Designing a minibinder against a HigA family antidote protein

The target is a HigA family addiction module antidote protein from the endosymbiont GvMRE of Glomus versiforme.

Target sequence: MKTTNKQEKFVVKPIHPGTILREEILIPRDISPQELADALQVSKEQIKWVCEERADITPDLAARLAFYFGSSVELWLNLQLSYEEELAKAKMETIKKQITPYKAKPESLKHAPTR

Starting binder: GESPSEIAGQEEVVRLKLRIIKRALREGSLSRADAIAQLRRLAASPFLDEAARRLYERYIREIQ

The two are predicted to dock like this:
Amino acid sequence: MKTTNKQEKFVVKPIHPGTILREEILIPRDISPQELADALQVSKEQIKWVCEERADITPDLAARLAFYFGSSVELWLNLQLSYEEELAKAKMETIKKQITPYKAKPESLKHAPTR
Amino acid sequence: GESPSEIAGQEEVVRLKLRIIKRALREGSLSRADAIAQLRRLAASPFLDEAARRLYERYIREIQ
Repeated sequence: MKTTNKQEKFVVKPIHPGTILREEILIPRDISPQELADALQVSKEQIKWVCEERADITPDLAARLAFYFGSSVELWLNLQLSYEEELAKAKMETIKKQITPYKAKPESLKHAPTR
Repeated sequence: GESPSEIAGQEEVVRLKLRIIKRALREGSLSRADAIAQLRRLAASPFLDEAARRLYERYIREIQ
């Protein structure tokens, strides 16, 4: 289980929802990824990738997790949203170096004759 | 259509994230300074309701 040595501009890697699933749900209940995959009728690969923090929680998976564990769907969607927000903010420093903000066209350019 | 109970669900997200951070602090894989920085980023989300934000802020005060 290797975590988080790469994006050290944020001092700590954003918490993936798979971290929550693995550490707060599966391990305490002694549920293996295979057992969960069978119970949810999804592939073991999908559960494994989420637990390894390599895949998102999709809306379909969020609904299955919510029904199976008795949580709200919003719990899983908000965990994913919070993760995506942190990722986007972390990427912003790199993106600022790559692209330029949108500039509305100056009024004078709109007045230039086209014929 | 939004209900207060759906907004309150953000508190559960916060509590789960706090458990991860607290564990990392106990295990020594996260320094106190790094935890505070992460907590401040999380608390700054414009999508949090006030109750959820206060949970992060309370824990920051506890570990400062």

All structures and binding outcomes here are computed predictions, and none has been measured in an experiment.

1. What does the replacement Q38R do to the starting binder? Prediction: the candidate binds worse. In the binder's second helix, Q38 rests against target V12. Arginine adds contact with target I15 and a hydrogen bond to the backbone of target K13, but binder R41 loses its hydrogen bond to the V12 backbone and its salt bridge with target E86. A second long, positive side chain may disturb R41. The starting design remains the incumbent, the best so far.

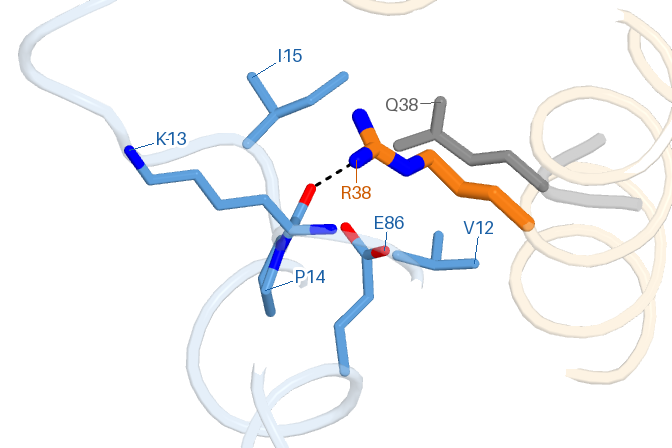
Q38R near target V12, K13, I15 and E86, with the old side chain gray, the new one orange and target residues blue. Each close-up shows one of several predicted models, with close polar atoms joined by dashes; the description keeps to bonds found in a majority of the models.

2. How do V13F, R23Y and Q38Y fare together? Prediction: affinity is far lower, and the candidate is dropped. In the incumbent's first helix, V13 nestles against target L75, N78 and L79, while R23 forms salt bridges with target E23 and E24. Phenylalanine may be too bulky, and tyrosine cannot supply arginine's charge. The complex is too uncertain to show new contacts or assign blame.

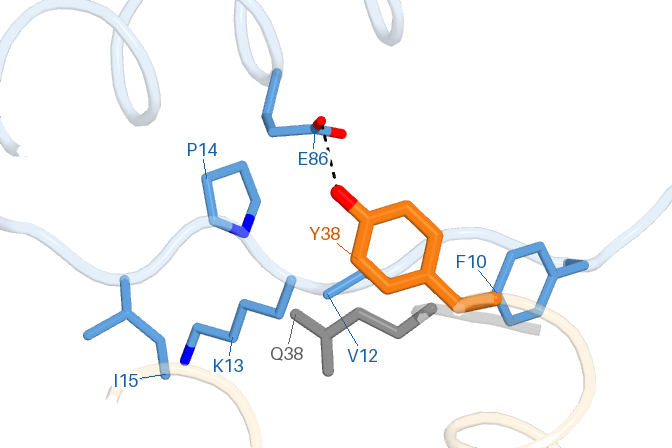
Q38Y beside target V12, I15 and E86.

3. What about E12L, R19N and F47P? Prediction: this combination binds far worse and is discarded, with no reliable placement on the target. In the incumbent, first-helix E12 touches target L75, R19 pairs with target E24, and loop residue F47 lies against target E85. Asparagine gives up the positive charge and proline restricts the loop's backbone, either of which could be costly.

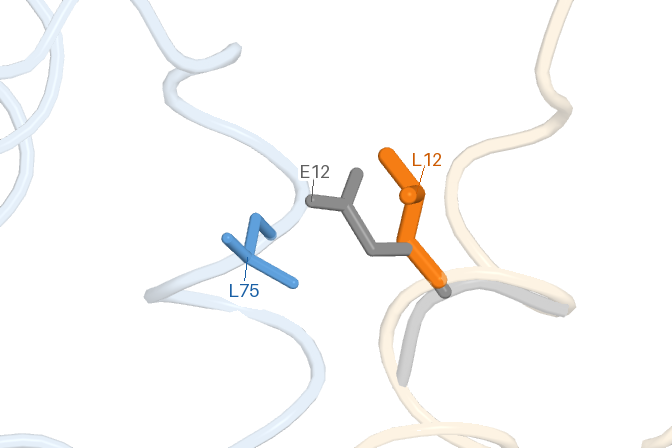
E12L beside target L75, with the candidate laid onto the incumbent's pose.

4. What happens with F47L alone? Prediction: the candidate binds better and becomes the incumbent. Leucine keeps the loop's contact with target E85 and also meets target L81, suggesting that a branched hydrophobic side chain fits this helix surface better than a flat ring. Elsewhere, binder Q38 gains a hydrogen bond to the backbone of target K13.

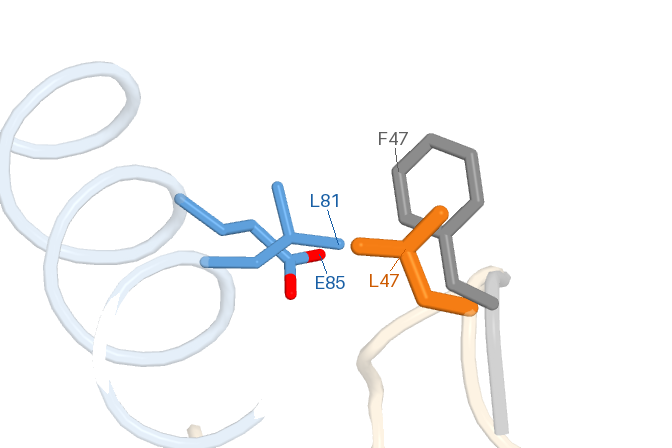
F47L next to target L81 and E85.

5. How does the binder respond to A37E, Q38A and A51S? Prediction: affinity is about the same, so the incumbent stays. Binder positions 37 and 51, in the second and third helices, make no lasting contact before or after. A38 only grazes target V12 and cannot hydrogen-bond to target K13, so that bond seems dispensable.

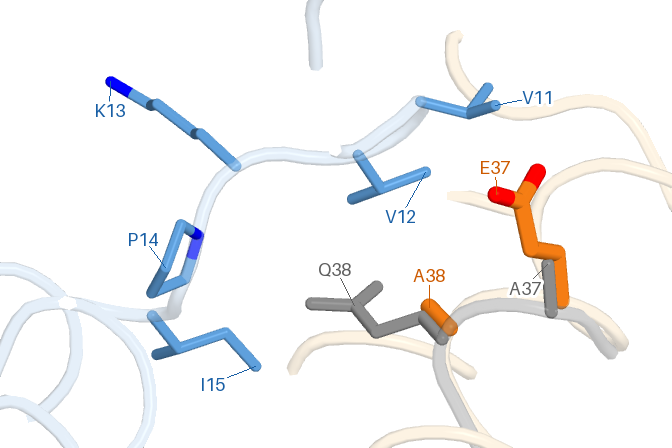
Q38A and A37E near target V12, K13 and I15.

6. What follows from L16P, K17A and A44G? Prediction: the set greatly reduces affinity and is rejected. In the incumbent's first helix, L16 sits against target I20, E24 and L75, and K17 touches target I15 and hydrogen-bonds to target S82. Second-helix A44 just brushes target K89. Alanine cannot make the S82 bond, and proline and glycine both tend to destabilize helices, but no dependable complex emerges to separate these explanations.

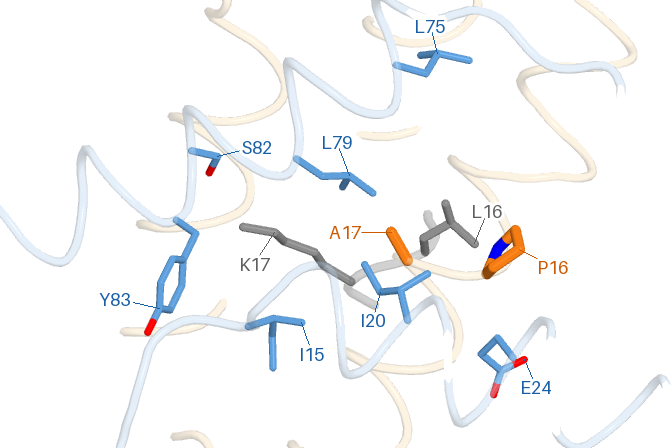
K17A and L16P near target I15, I20, E24, L75 and S82.

7. Does E27D make a difference? Prediction: binding is essentially unchanged, and the incumbent stands. This first-helix side chain gets shorter and keeps its charge, and neither version engages the target.

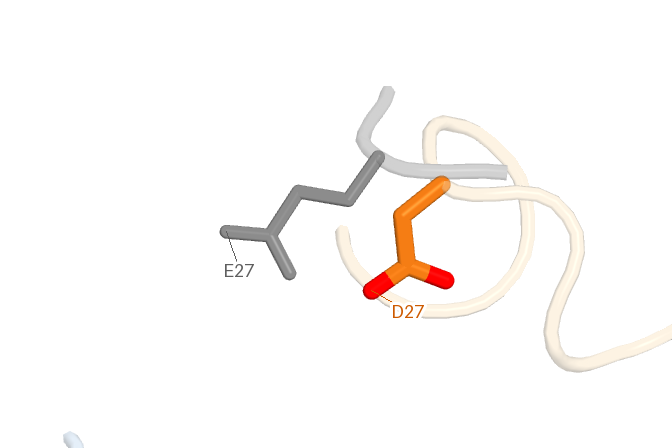
E27D, with no target residue close enough to draw.

8. What is the effect of E50D? Prediction: affinity stays level, and the replacement is not kept. Position 50 lies in the binder's third helix, where neither acid holds a contact with the target.

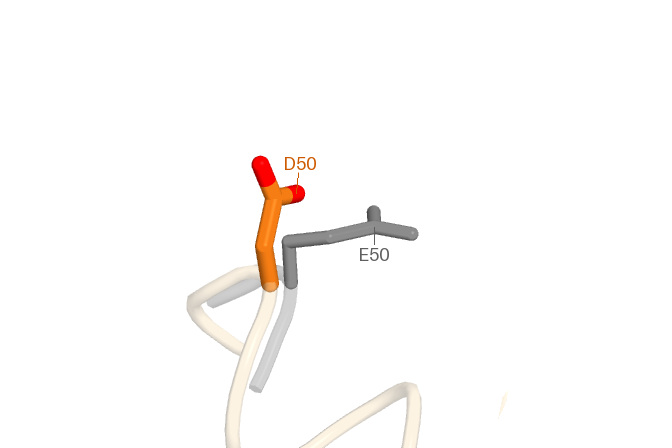
E50D, with no target residue near enough to show.

9. Where do L16E, R19M and A44W lead? Prediction: the candidate binds far worse and is set aside without a trustworthy bound structure. E16 would put a negative charge beside the target's hydrophobic I20 and L75 and its acidic E24. M19 cannot keep the salt bridge to E24, and W44 adds bulk near target K89. Any of these could contribute.

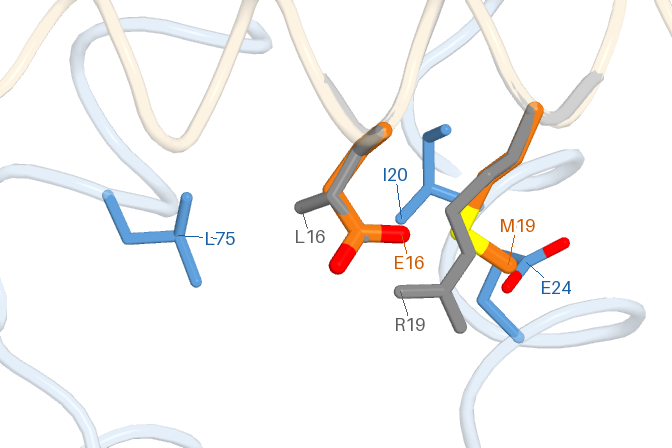
L16E and R19M beside target I20, E24 and L75, laid onto the incumbent's pose.

10. What do E12D, L16F and Q38Y do together? Prediction: affinity is comparable, and the incumbent stays. Binder D12 retains only a faint touch on target L75, while F16 keeps leucine's partners and adds target I25. Y38 still meets target V12 and trades the K13 hydrogen bond for bonds to target E86 and the backbone of target I15, lying against both residues. Gains and losses may cancel. Since Y38 is tolerated here, V13F and R23Y look likelier causes of the result in candidate 2.

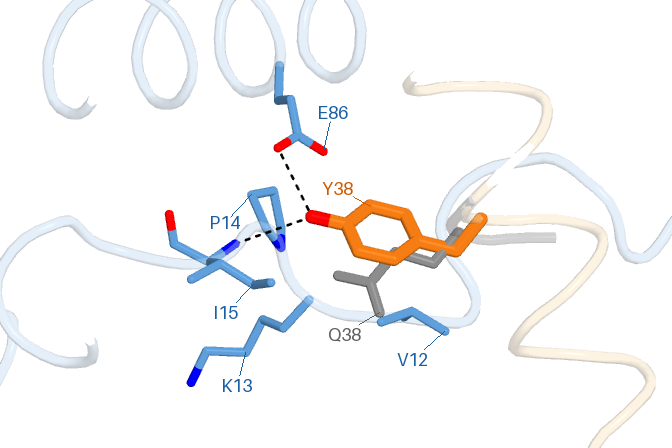
Q38Y beside target V12, K13, I15 and E86.

11. How does E2M fare? Prediction: binding is much the same, so E2 is retained. This position is in the loop at the binder's N terminus, where neither the charged nor the hydrophobic side chain settles on the target.

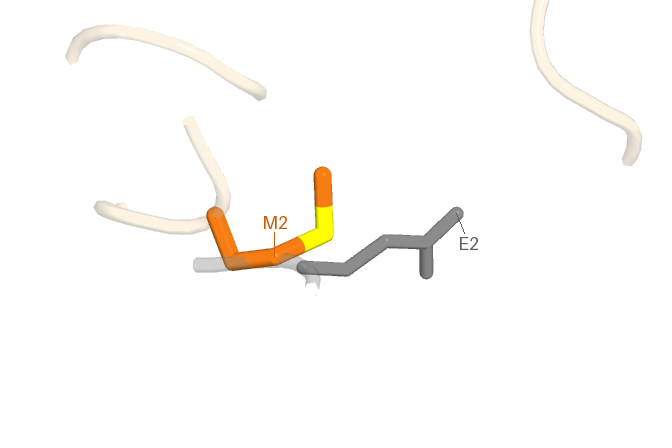
E2M, with no target residue in drawing range.

12. What comes of I21T, D34E and Q38F? Prediction: affinity is far lower, and none is carried forward. In the binder's first helix, the smaller, more polar T21 loses isoleucine's contact with target I15, and neighboring I20 loses target T19. In the second helix, E34 touches target F10 instead of V12. F38 meets target V12 and I15 but cannot hydrogen-bond to K13. Looser hydrophobic packing around I15 is a plausible cause, though no replacement is tested alone.

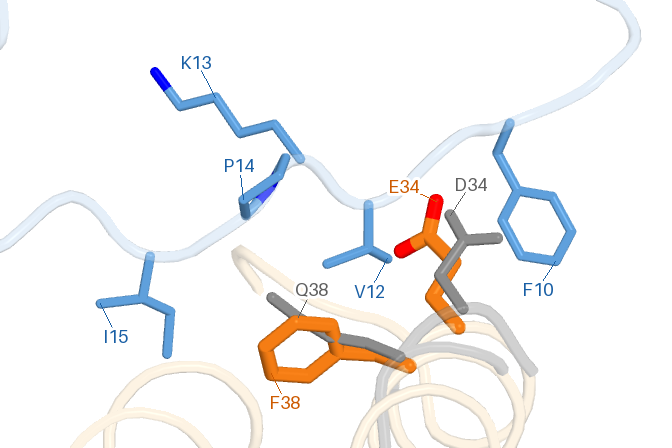
Q38F and D34E near target F10, V12, K13 and I15.

13. What about E6Q, G9A and A24R? Prediction: the trio enhances affinity, making this the new incumbent. None of these first-helix positions holds a contact beforehand. Now A9 rests against target E74, Q6 grazes the same residue, and R24 lightly touches target T19 and E23. Alanine may steady the helix, while removing a negative charge and adding a positive one could suit this acidic surface. The credit belongs to the group.

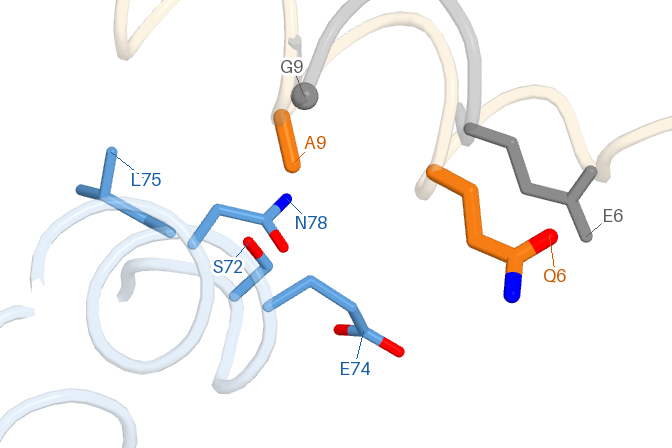
G9A and E6Q near target S72, E74, L75 and N78.

14. How do K17Q, K22R and I63V compare with the incumbent? Prediction: they leave affinity about level and are not adopted. Binder Q17 preserves lysine's contact with target I15 and its hydrogen bond to target S82. Positions 22 and 63, in the first and third helices, stay out of the interface. Binder L42 gains contact with target E86 as L47 loses target E85.

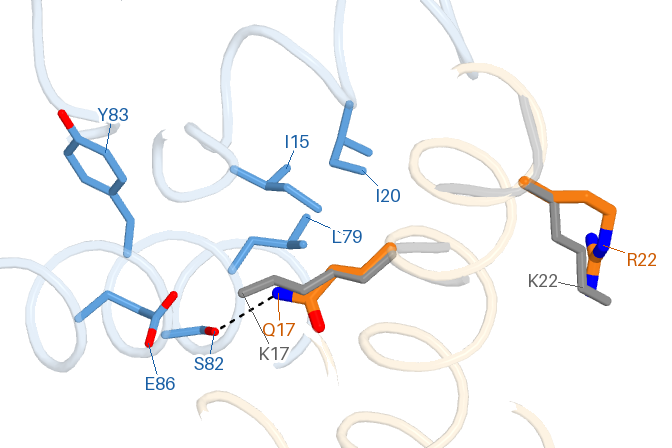
K17Q and K22R, with target I15, S82 and E86.

15. What does K17Q do by itself? Prediction: affinity shows no clear change, and K17 stays. Glutamine again keeps target I15 and S82, with the same shifts at binder L42 and L47. Reach and hydrogen bonding apparently matter more here than positive charge.

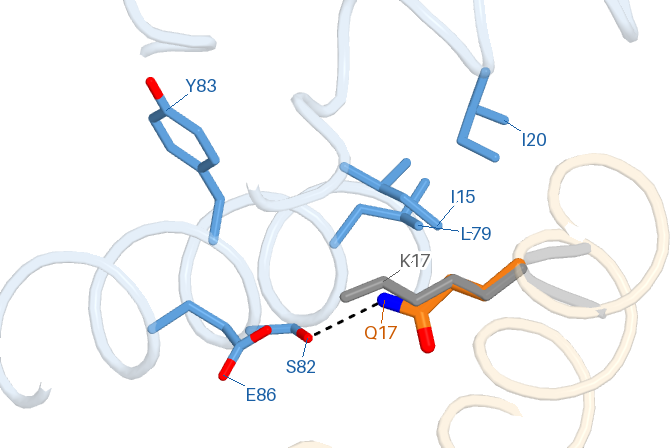
K17Q beside target I15, L79, S82 and E86.

16. What results from E2M, Q38A and L55I? Prediction: the candidate binds about as well, leaving the incumbent in place. Binder position 2 and third-helix position 55 remain uninvolved. A38 keeps contact with target V12 but loses the K13 hydrogen bond, while binder K17 gains a salt bridge to target E86, which may compensate.

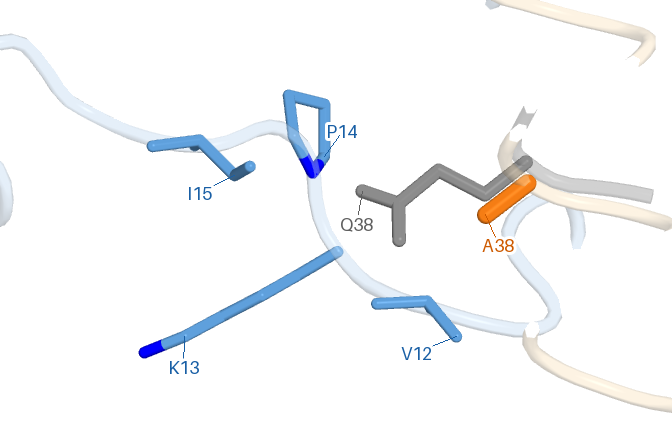
Q38A near target V12, K13 and I15.

The best design overall is candidate 13, carrying E6Q, G9A, A24R and F47L. Its interface is modelled with confidence, and it is predicted to bind far better than the starting design.

Final binder: GESPSQIAAQEEVVRLKLRIIKRRLREGSLSRADAIAQLRRLAASPLLDEAARRLYERYIREIQ

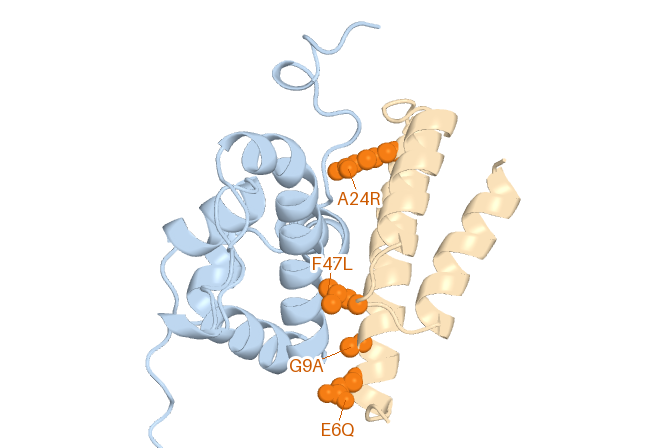
The final complex, with the target pale blue, the binder pale orange and side chains that differ from the start as orange spheres.

For this target, the predictions favor a first helix with a hydrophobic face: binder V13, L16, I20 and I21 cover target I15, I20, L75 and L79. Position 16 appears to accept phenylalanine too, and position 17 takes lysine or glutamine to bond with target S82. Binder R19 and R23 supply positive charge for target E23 and E24, and Q6, A9 and R24 are favored as a set.

Beyond that helix, binder L30, D34 and Q38 surround target V12, R41 bonds to the V12 backbone and target E86, and S45 bonds to target E85. Leucine is preferred to phenylalanine at binder position 47, against target L81 and E85. Position 38 seems to tolerate alanine or tyrosine, but arginine there lowers predicted affinity.

The predictions also caution against proline or negative charge at binder position 16, bulk at 13, threonine at 21 and losing the arginine at 19 or 23, although each warning comes from replacements made in combination. Replacements that stay clear of the target make little predicted difference.